# Fitting an antibody to an acidic surface of a DUF7683 protein

A surface that mixes carboxylates with aromatic rings and prolines poses a chemical problem. Covering the nonpolar groups is generally favorable, but it can also strip water from neighboring acids, which then need new partners. The site considered here is such a surface, on a DUF7683 domain-containing protein from an unclassified Pseudovibrio, and the binder is an antibody Fv.

Target sequence, possibly one domain of the protein: MPRLIRYFDKATEEERGSLFLINPDLKELQTIFAEPETQPMYDCWPIDSEKARLLRKFVSEDFVFDFSRHEYFLEYDTD

Starting Fv: VH: EVQLVQSGAEVKKPGASVKVSCKASGYTFTSFAMYWVRQAPGQGLEWIGEIYPKVLITNFNEKFKSRATLTVDTSTSTAYLELSSLRSEDTAVYYCARPRPYGYWGQGTLVTVSS VL: DIQMTQSPSSLSASVGDRVTITCKASQNIYQRLAWFQQKPGKAPKGLIYSAKYLNSGVPSRFSGSGSGTDFTLTISSLQPEDFATYYCQQHEWPSSTFGQGTKVEIK

Backbone model:
Amino acid sequence: MPRLIRYFDKATEEERGSLFLINPDLKELQTIFAEPETQPMYDCWPIDSEKARLLRKFVSEDFVFDFSRHEYFLEYDTD
Amino acid sequence: EVQLVQSGAEVKKPGASVKVSCKASGYTFTSFAMYWVRQAPGQGLEWIGEIYPKVLITNFNEKFKSRATLTVDTSTSTAYLELSSLRSEDTAVYYCARPRPYGYWGQGTLVTVSS
Amino acid sequence: DIQMTQSPSSLSASVGDRVTITCKASQNIYQRLAWFQQKPGKAPKGLIYSAKYLNSGVPSRFSGSGSGTDFTLTISSLQPEDFATYYCQQHEWPSSTFGQGTKVEIK
Repeated sequence: MPRLIRYFDKATEEERGSLFLINPDLKELQTIFAEPETQPMYDCWPIDSEKARLLRKFVSEDFVFDFSRHEYFLEYDTD
Repeated sequence: EVQLVQSGAEVKKPGASVKVSCKASGYTFTSFAMYWVRQAPGQGLEWIGEIYPKVLITNFNEKFKSRATLTVDTSTSTAYLELSSLRSEDTAVYYCARPRPYGYWGQGTLVTVSS
Repeated sequence: DIQMTQSPSSLSASVGDRVTITCKASQNIYQRLAWFQQKPGKAPKGLIYSAKYLNSGVPSRFSGSGSGTDFTLTISSLQPEDFATYYCQQHEWPSSTFGQGTKVEIK
């Protein structure tokens, strides 16, 4: 299931990069983002520091969130 | 920089169809949903529908579902709205928008429907 | 469809005033609400996404709050460039709805 985090420069809104989630589960994502089971989550969802903590198990250990420089969104990508 | 550039104004007769284009640049076109919104003279914003270009999923306001078609051409990074069976109350400015993240909008396309 | 009702429909205020605009959803939309600003003859401009997060470049005098059904846009100290119409928008898959708008006029 191709879920990813895409991040943008906070000042310019330019896309800076993305990373695929490791073994994401839609039901867990729905719980983290307080979405009902009927929400397939094809849109983008902002990730604040609390959501980043809850998503940690799906994110590479080496990846570091920097909310002072970037804004982060959960996204769906079929490719 | 993100830009959405729409096709020019149209004048149509009742019963005709119109096709409005929206060319995107400055971002990965297929990664983000595209909205279509209209605004009749002196009125508020009315959501028509959306398309997710990578998966080709569309959602519509029920009011427009039978008359509106949303398509994309990913090779030109262009979205299209086609509205059929036009009536005078369809006279409006039609906008494309990449609503998330950050809410980028096209400049609008005036469609005038008069007999 | 989810209805979005904005209050007030219009208001007059002076530069420096605190302005509050509300938006009420007909059902729970969690925080799936955005605010837009539109000036005459111009396309709308995004202000706030997910109820409370400011878009880049939006002045800090703008703030958003709320969740569930009741949402508020606040301008803490109104400036001359803030005279515009403001719209809320919900996006609960698979639909979206705009509020009817709130026109903010200079006194």

All structures and binding outcomes here are computed, and none has been measured. Antibody residues carry H: or L: for the heavy or light chain, while target residues have no prefix. Numbering is sequential along each chain, without an antibody numbering scheme. Each round is compared with the baseline, the best design so far.

## The heavy-chain loops and their light-chain neighbors

Round 1 makes the replacements H:p.Ile57Asn + H:p.Tyr104Asn, and predicted affinity is lower. Small amides replace a branched hydrocarbon in CDR-H2 and an aromatic ring in CDR-H3. Neither the starting design nor this variant can be placed reliably on the target, so contacts cannot explain the difference.

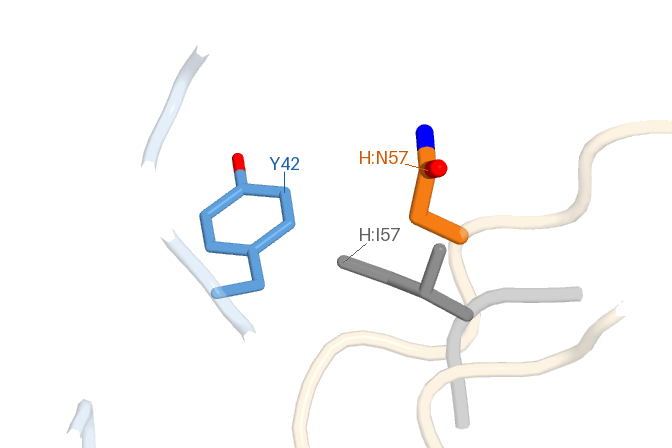
H:p.Ile57Asn is shown near Tyr42, with the old side chain gray, the new one orange and target residues blue. Each close-up shows one of several predicted models, with close polar atoms joined by dashes; the text counts only contacts that most of the models share.

In round 2, H:p.Pro101Phe + H:p.Tyr102Met + L:p.Ser95Gly lowers predicted affinity. Removing a proline from CDR-H3 and adding a glycine to CDR-L3 could loosen both loops, though the binding geometry is too uncertain to support that inference.

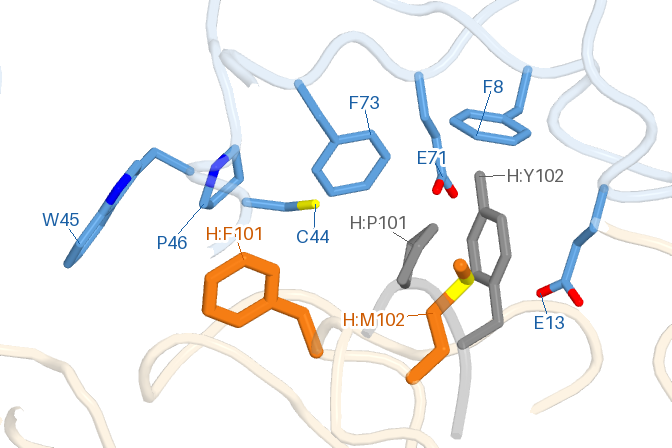
H:p.Pro101Phe + H:p.Tyr102Met appears with target residues including Phe8, Cys44 and Phe73.

Round 3 tries H:p.Thr28Tyr + H:p.Val55Tyr + H:p.Tyr102Lys, with lower predicted affinity. CDR-H1 and CDR-H2 gain rings, while CDR-H3 trades one for a positive charge. That charge might seem suited to an acidic target, but no dependable complex emerges.

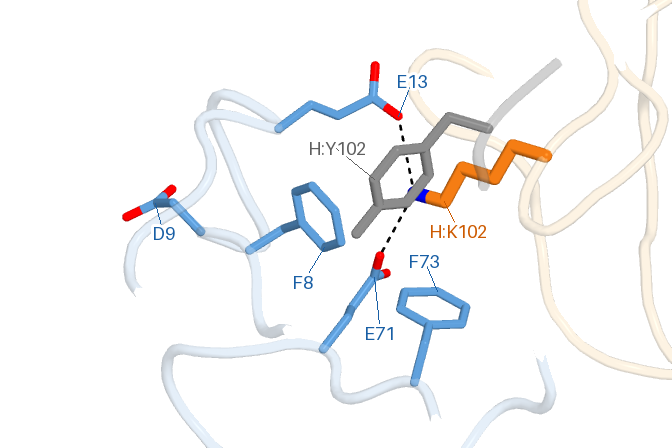
H:p.Tyr102Lys is drawn with Phe8, Asp9, Glu13, Glu71 and Phe73.

Round 4 tests H:p.Tyr52Asp alone, and predicted affinity falls. Losing an aromatic surface in CDR-H2 or bringing another acid toward this site could be costly, but the placement remains unresolved.

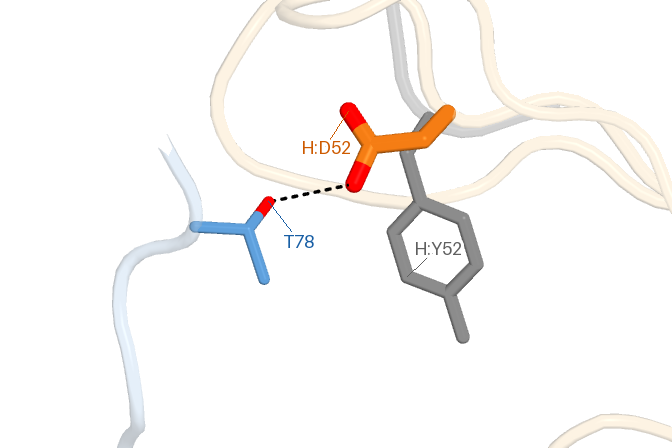
H:p.Tyr52Asp is shown near Thr78, with the old binder laid onto the new pose.

For round 5, H:p.Tyr102Ser + L:p.Ser50Pro + L:p.Ser56Arg gives lower predicted affinity. CDR-H3 loses a ring, while CDR-L2 gains a backbone constraint and a positive charge. No trustworthy contacts separate these effects.

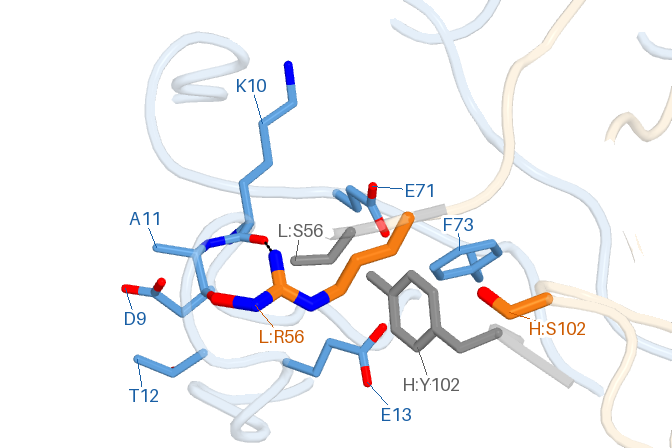
H:p.Tyr102Ser + L:p.Ser56Arg appears with target residues including Lys10, Glu13 and Glu71.

Round 6 combines H:p.Tyr102Asn + L:p.Arg32Tyr, and predicted affinity drops. CDR-H3 receives a smaller polar group, and CDR-L1 gives up a charge that could pair with target acids. How either design docks is still unclear.

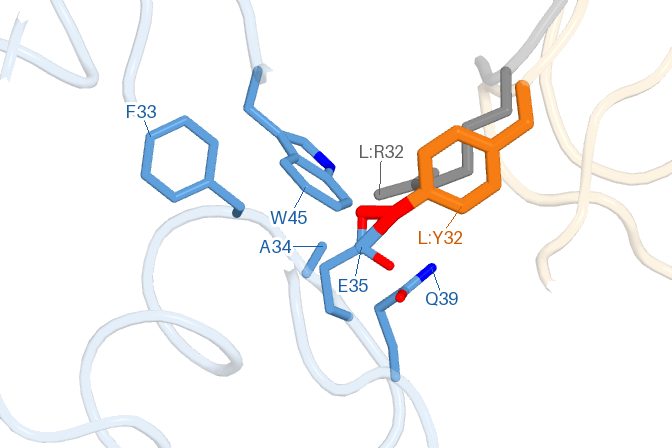
L:p.Arg32Tyr is drawn with Phe33, Ala34, Glu35, Gln39 and Trp45.

With H:p.Ser31Ile in round 7, predicted affinity is lower. A small hydroxyl-bearing side chain in CDR-H1 becomes a branched hydrocarbon. Either shape or lost hydrogen bonding might matter, but the model is too uncertain to tell.

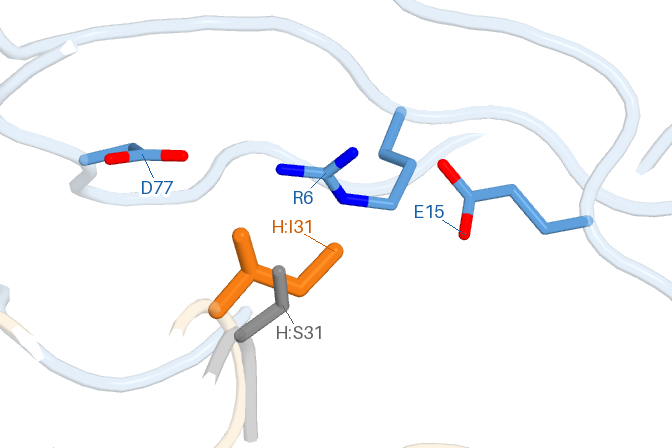
H:p.Ser31Ile is shown with Arg6, Glu15 and Asp77.

Round 8 introduces H:p.Ser31Thr + H:p.Tyr52Phe + H:p.Tyr102Asp and lowers predicted affinity. The first two replacements are conservative, whereas the third adds an acid to CDR-H3. Charge repulsion is plausible, although no settled geometry backs it up.

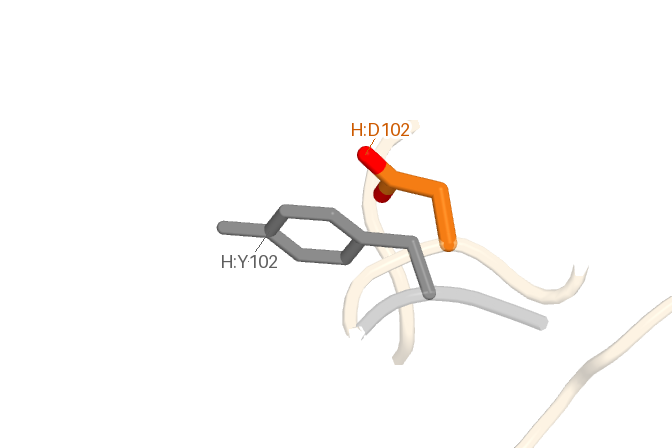
H:p.Tyr102Asp is shown with the old binder laid onto the new pose and no target residue close enough to draw.

In round 9, H:p.Ser31Arg + L:p.Arg32Phe yields lower predicted affinity. In effect, a positive charge moves from CDR-L1 to CDR-H1, again without interpretable contacts. The starting design remains the baseline.

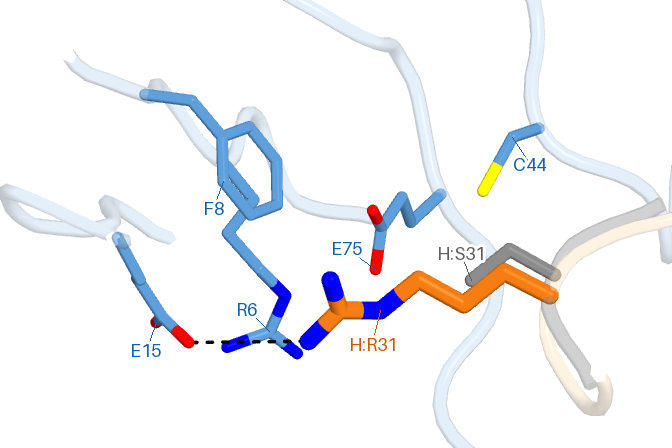
H:p.Ser31Arg appears near Arg6, Glu15 and Glu75, with the old binder laid onto the new pose.

## Around Glu13, Glu75 and Tyr42

Round 10 makes L:p.Asn55Arg, and predicted affinity is about unchanged. Where the baseline offers no reliable contacts, the new CDR-L2 arginine lies against Glu13 and forms a salt bridge with it. The cost of removing water from both charges may offset their attraction. The replacement is not kept.

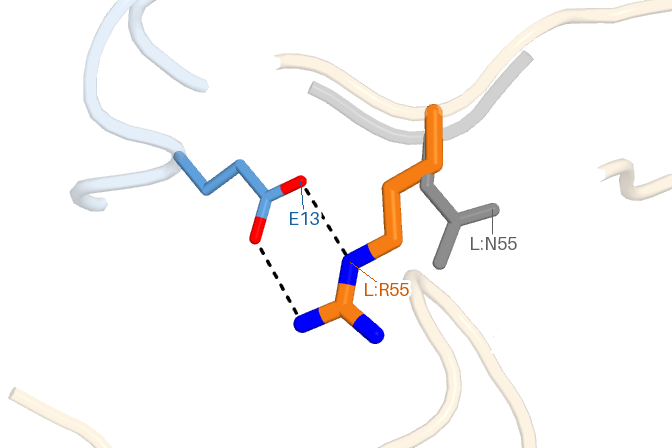
L:p.Asn55Arg is drawn beside Glu13.

Round 11 pairs H:p.Phe32Tyr + H:p.Val55Leu, and predicted affinity is higher. Unlike the baseline, this variant has a well-defined position on the target. H:Tyr32 in CDR-H1 hydrogen-bonds to Arg6 and Glu75 and rests against Cys44 and Glu75. H:Leu55 in CDR-H2 meets Tyr42, Tyr76 and Thr78.

The added hydroxyl plausibly serves the polar groups, while the longer leucine reaches the target's rings. Neither is tested alone, and both enter the new baseline.

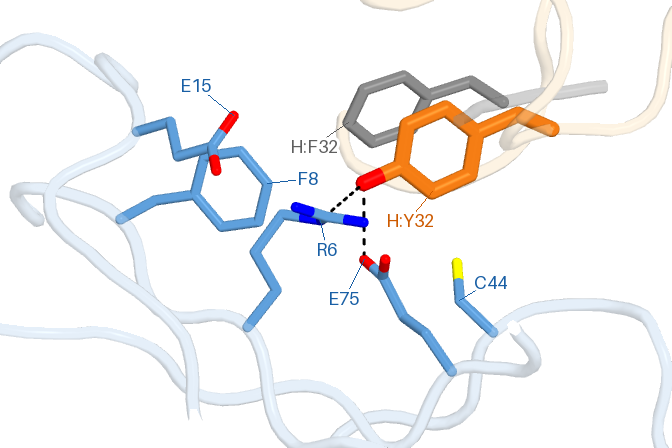
H:p.Phe32Tyr is shown with Arg6, Phe8, Glu15, Cys44 and Glu75.

In round 12, H:p.Tyr52Phe + H:p.Arg100Asn + H:p.Tyr102Asp makes predicted affinity much lower. In the baseline, H:Tyr52 lies against Tyr42 and Asp43, and H:Arg100 forms a salt bridge with Asp43. H:Tyr102 contacts Phe8, Glu13, Glu71 and Phe73, with a hydrogen bond to Glu71.

The variant no longer docks convincingly and is discarded. A likely explanation is that CDR-H3 loses a partner for one acid while placing a carboxylate near others.

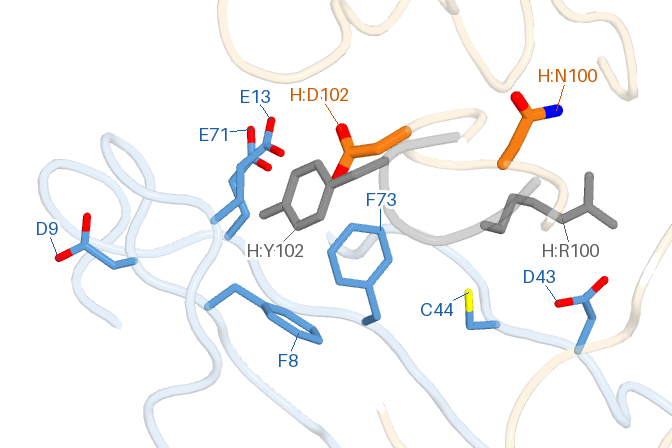
H:p.Arg100Asn + H:p.Tyr102Asp appears near Glu13, Asp43 and Glu71, with the variant laid onto the earlier design's pose.

## The light chain and the Pro36 loop

Round 13 tests L:p.Glu92Leu alone, and predicted affinity is much higher. The CDR-L3 glutamate has no persistent target partner, whereas leucine settles against Pro36. Nearby, L:Gln31 gains hydrogen bonds to Glu35 and the Phe33 backbone, and L:Arg32 gains a salt bridge with Asp43.

Leucine suits the nonpolar proline ring, and removing a negative charge may also help the light chain approach this acidic loop. A single replacement can thus alter contacts well beyond its own. L:Leu92 joins the baseline.

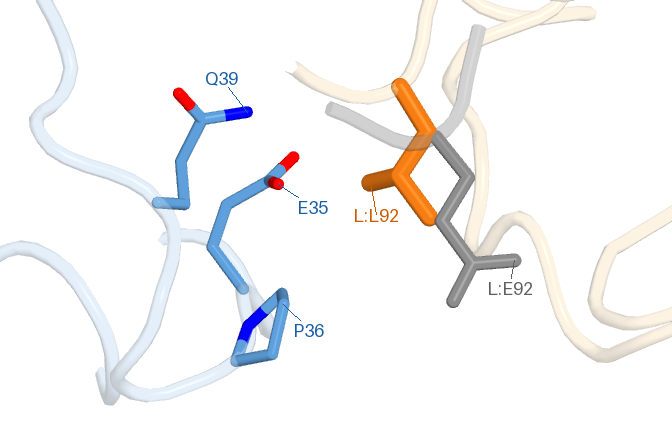
L:p.Glu92Leu is drawn with Glu35, Pro36 and Gln39.

## CDR-H1 and CDR-H3 along the strands and adjoining loops

Round 14 applies H:p.Ser31Thr + H:p.Tyr102Arg, leaving predicted affinity essentially level. H:Ser31 hydrogen-bonds to Asp77, but threonine only grazes Arg6 and Glu75. H:Arg102 exchanges tyrosine's packing against Phe8 and Phe73 for salt bridges with Glu13 and Glu71.

Meanwhile, H:Tyr32 picks up contact with Cys44 but loses its bond to Arg6, and H:Pro101 leaves Phe8. Gains and losses appear to cancel, and the baseline stands.

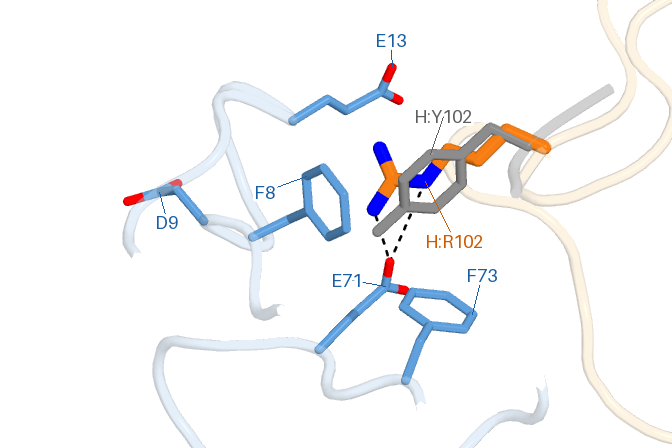
H:p.Tyr102Arg is shown with Phe8, Asp9, Glu13, Glu71 and Phe73.

With H:p.Pro101Phe + H:p.Tyr104Gln + L:p.Leu92Phe in round 15, predicted affinity falls sharply. H:Pro101 touches Phe8, Cys44 and Phe73, yet the larger phenylalanine retains only Phe73. Glutamine fails to preserve the hydrogen bond from H:Tyr104 to Glu13, while L:Phe92 still meets Pro36.

H:Tyr35 gains a hydrogen bond to Asp43, but H:Tyr102 loses its hold on Glu71 and H:Tyr32 its bond to Arg6. This suggests a disturbed CDR-H3 shape, though no single replacement can be blamed. None is kept.

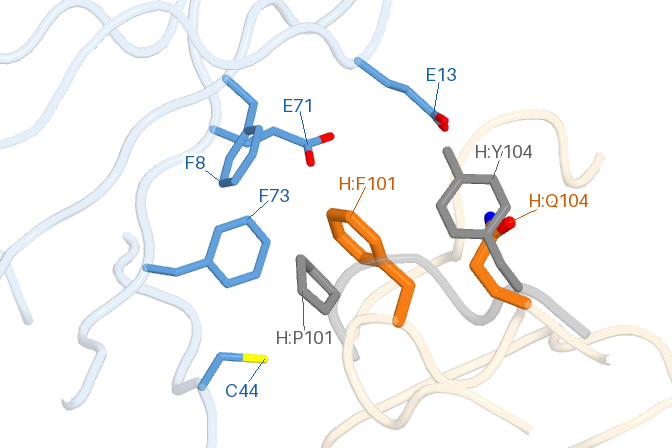
H:p.Pro101Phe + H:p.Tyr104Gln appears with Phe8, Glu13, Cys44, Glu71 and Phe73.

Round 16 isolates H:p.Ala33Phe, which gives much lower predicted affinity. The CDR-H1 alanine makes no lasting target contact, whereas phenylalanine reaches Tyr42 and Asp43. H:Tyr32 gains contact with Cys44, and H:Ser31 loses its bond to Asp77.

These contacts do not explain so large a loss. The ring may crowd neighboring loops or shield Asp43 from water without offering a polar partner. Alanine stays.

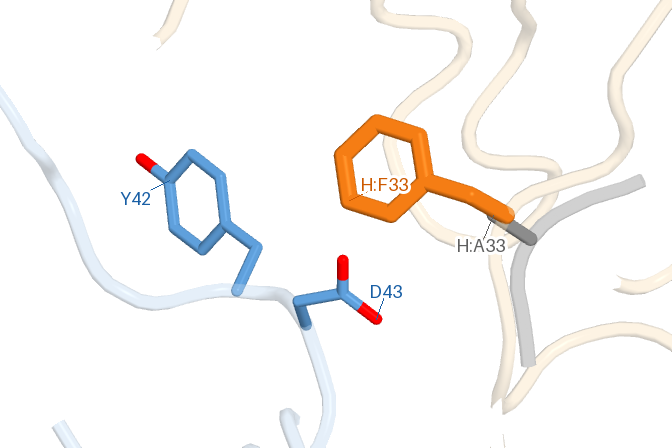
H:p.Ala33Phe is drawn beside Tyr42 and Asp43.

In round 17, H:p.Tyr102Arg + L:p.Gln31Val lowers predicted affinity. Arginine again trades aromatic packing for salt bridges with Glu13 and Glu71. Valine cannot reproduce glutamine's hydrogen bonds to Glu35 and the Phe33 backbone, and finds no steady contact. H:Pro101 also loses Phe8, and L:Ser56 loses its bond to the Lys10 backbone.

Since the same arginine is tolerated in round 14, the missing glutamine is the likelier cause, although it is not tested separately. The baseline is retained.

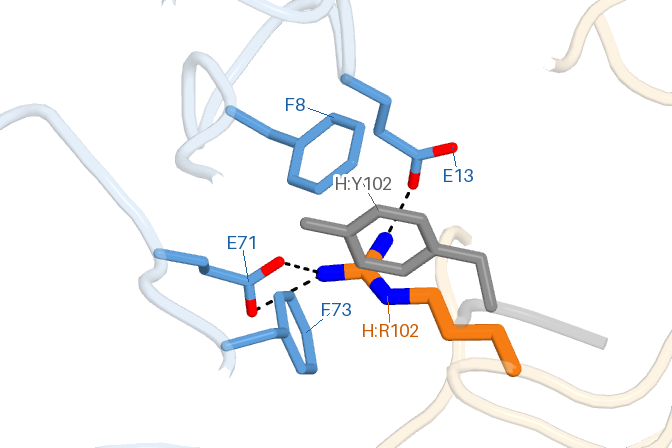
H:p.Tyr102Arg appears with Phe8, Glu13, Glu71 and Phe73.

Round 18 brings together H:p.Ser31Tyr + H:p.Tyr102Arg + L:p.Lys52Ser, and predicted affinity is higher. H:Tyr31 lies against Arg6 in place of serine's bond to Asp77. H:Arg102 gives up the aromatic contacts, pairs with Glu13 and Glu71, and now also hydrogen-bonds to the Lys10 backbone. In CDR-L2, L:Lys52 only brushes Asp48, and its serine successor has no stable partner.

Elsewhere, L:Tyr53 gains a hydrogen bond to Glu71, and H:Tyr32 gains Cys44 while losing its bond to Arg6. H:Lys54 loses contact with Thr78, as does H:Pro101 with Phe8. The new ring packing and fuller polar network may outweigh these losses. Given its different outcomes in rounds 14 and 17, arginine cannot take the credit alone. All three replacements are carried forward.

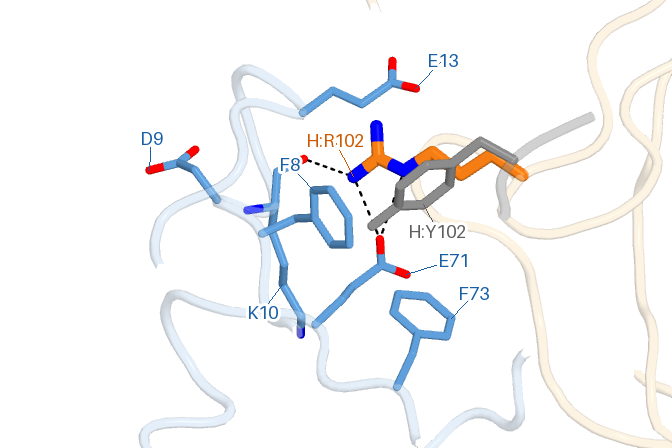
H:p.Tyr102Arg is shown with Phe8, Asp9, Lys10, Glu13, Glu71 and Phe73.

## The whole interface

The best design overall comes from round 18 and carries H:p.Ser31Tyr + H:p.Phe32Tyr + H:p.Val55Leu + H:p.Tyr102Arg + L:p.Lys52Ser + L:p.Glu92Leu. Its predicted affinity is much higher than that of the start, and its interface is modelled with confidence.

Final Fv: VH: EVQLVQSGAEVKKPGASVKVSCKASGYTFTYYAMYWVRQAPGQGLEWIGEIYPKLLITNFNEKFKSRATLTVDTSTSTAYLELSSLRSEDTAVYYCARPRPRGYWGQGTLVTVSS VL: DIQMTQSPSSLSASVGDRVTITCKASQNIYQRLAWFQQKPGKAPKGLIYSASYLNSGVPSRFSGSGSGTDFTLTISSLQPEDFATYYCQQHLWPSSTFGQGTKVEIK

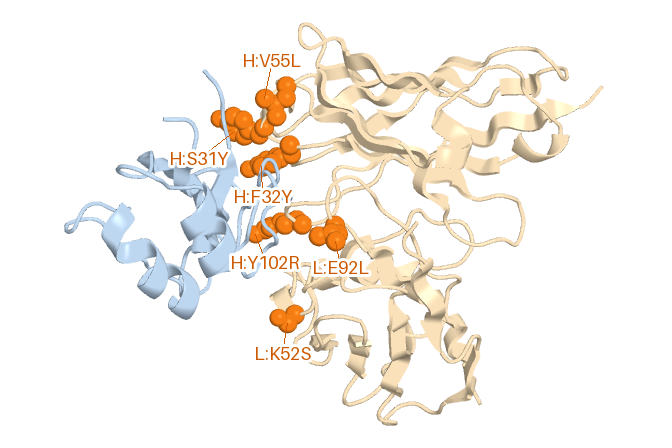
The whole final complex shows the target in pale blue and the binder in pale orange, with side chains that differ from the start as orange spheres.

The predictions favor fitted nonpolar side chains over the target's prolines and aromatic rings. The clearest case is leucine at L:92 against Pro36, which L:Tyr30 also touches. H:Tyr52, H:Leu55, H:Ile57 and L:Trp93 gather around Tyr42, H:Pro101 meets Cys44 and Phe73, and L:Tyr49 and L:Tyr53 cover Pro46. Tyrosines at H:31 and H:32 suit the more polar patch at Arg6 and Glu75, though both arrive in combinations.

Opposite the acids, the models favor positive charges and hydrogen-bond donors: H:Arg100 and L:Arg32 at Asp43, L:Gln31 and L:Arg32 at Glu35, H:Lys54 at Asp77 and Asp79, and H:Tyr104 at Glu13. Position H:102 accommodates tyrosine or arginine, both long enough to reach Glu13 and Glu71.

The predictions argue against acids at L:92 and H:52, isoleucine at H:31 and a bulky ring at H:33. Less directly, they discourage an acid at H:102 and the removal of H:Arg100, H:Pro101, H:Tyr104 or L:Gln31. An extra salt bridge or larger side chain does not by itself raise predicted affinity, so each should be judged by what happens to the contacts around it.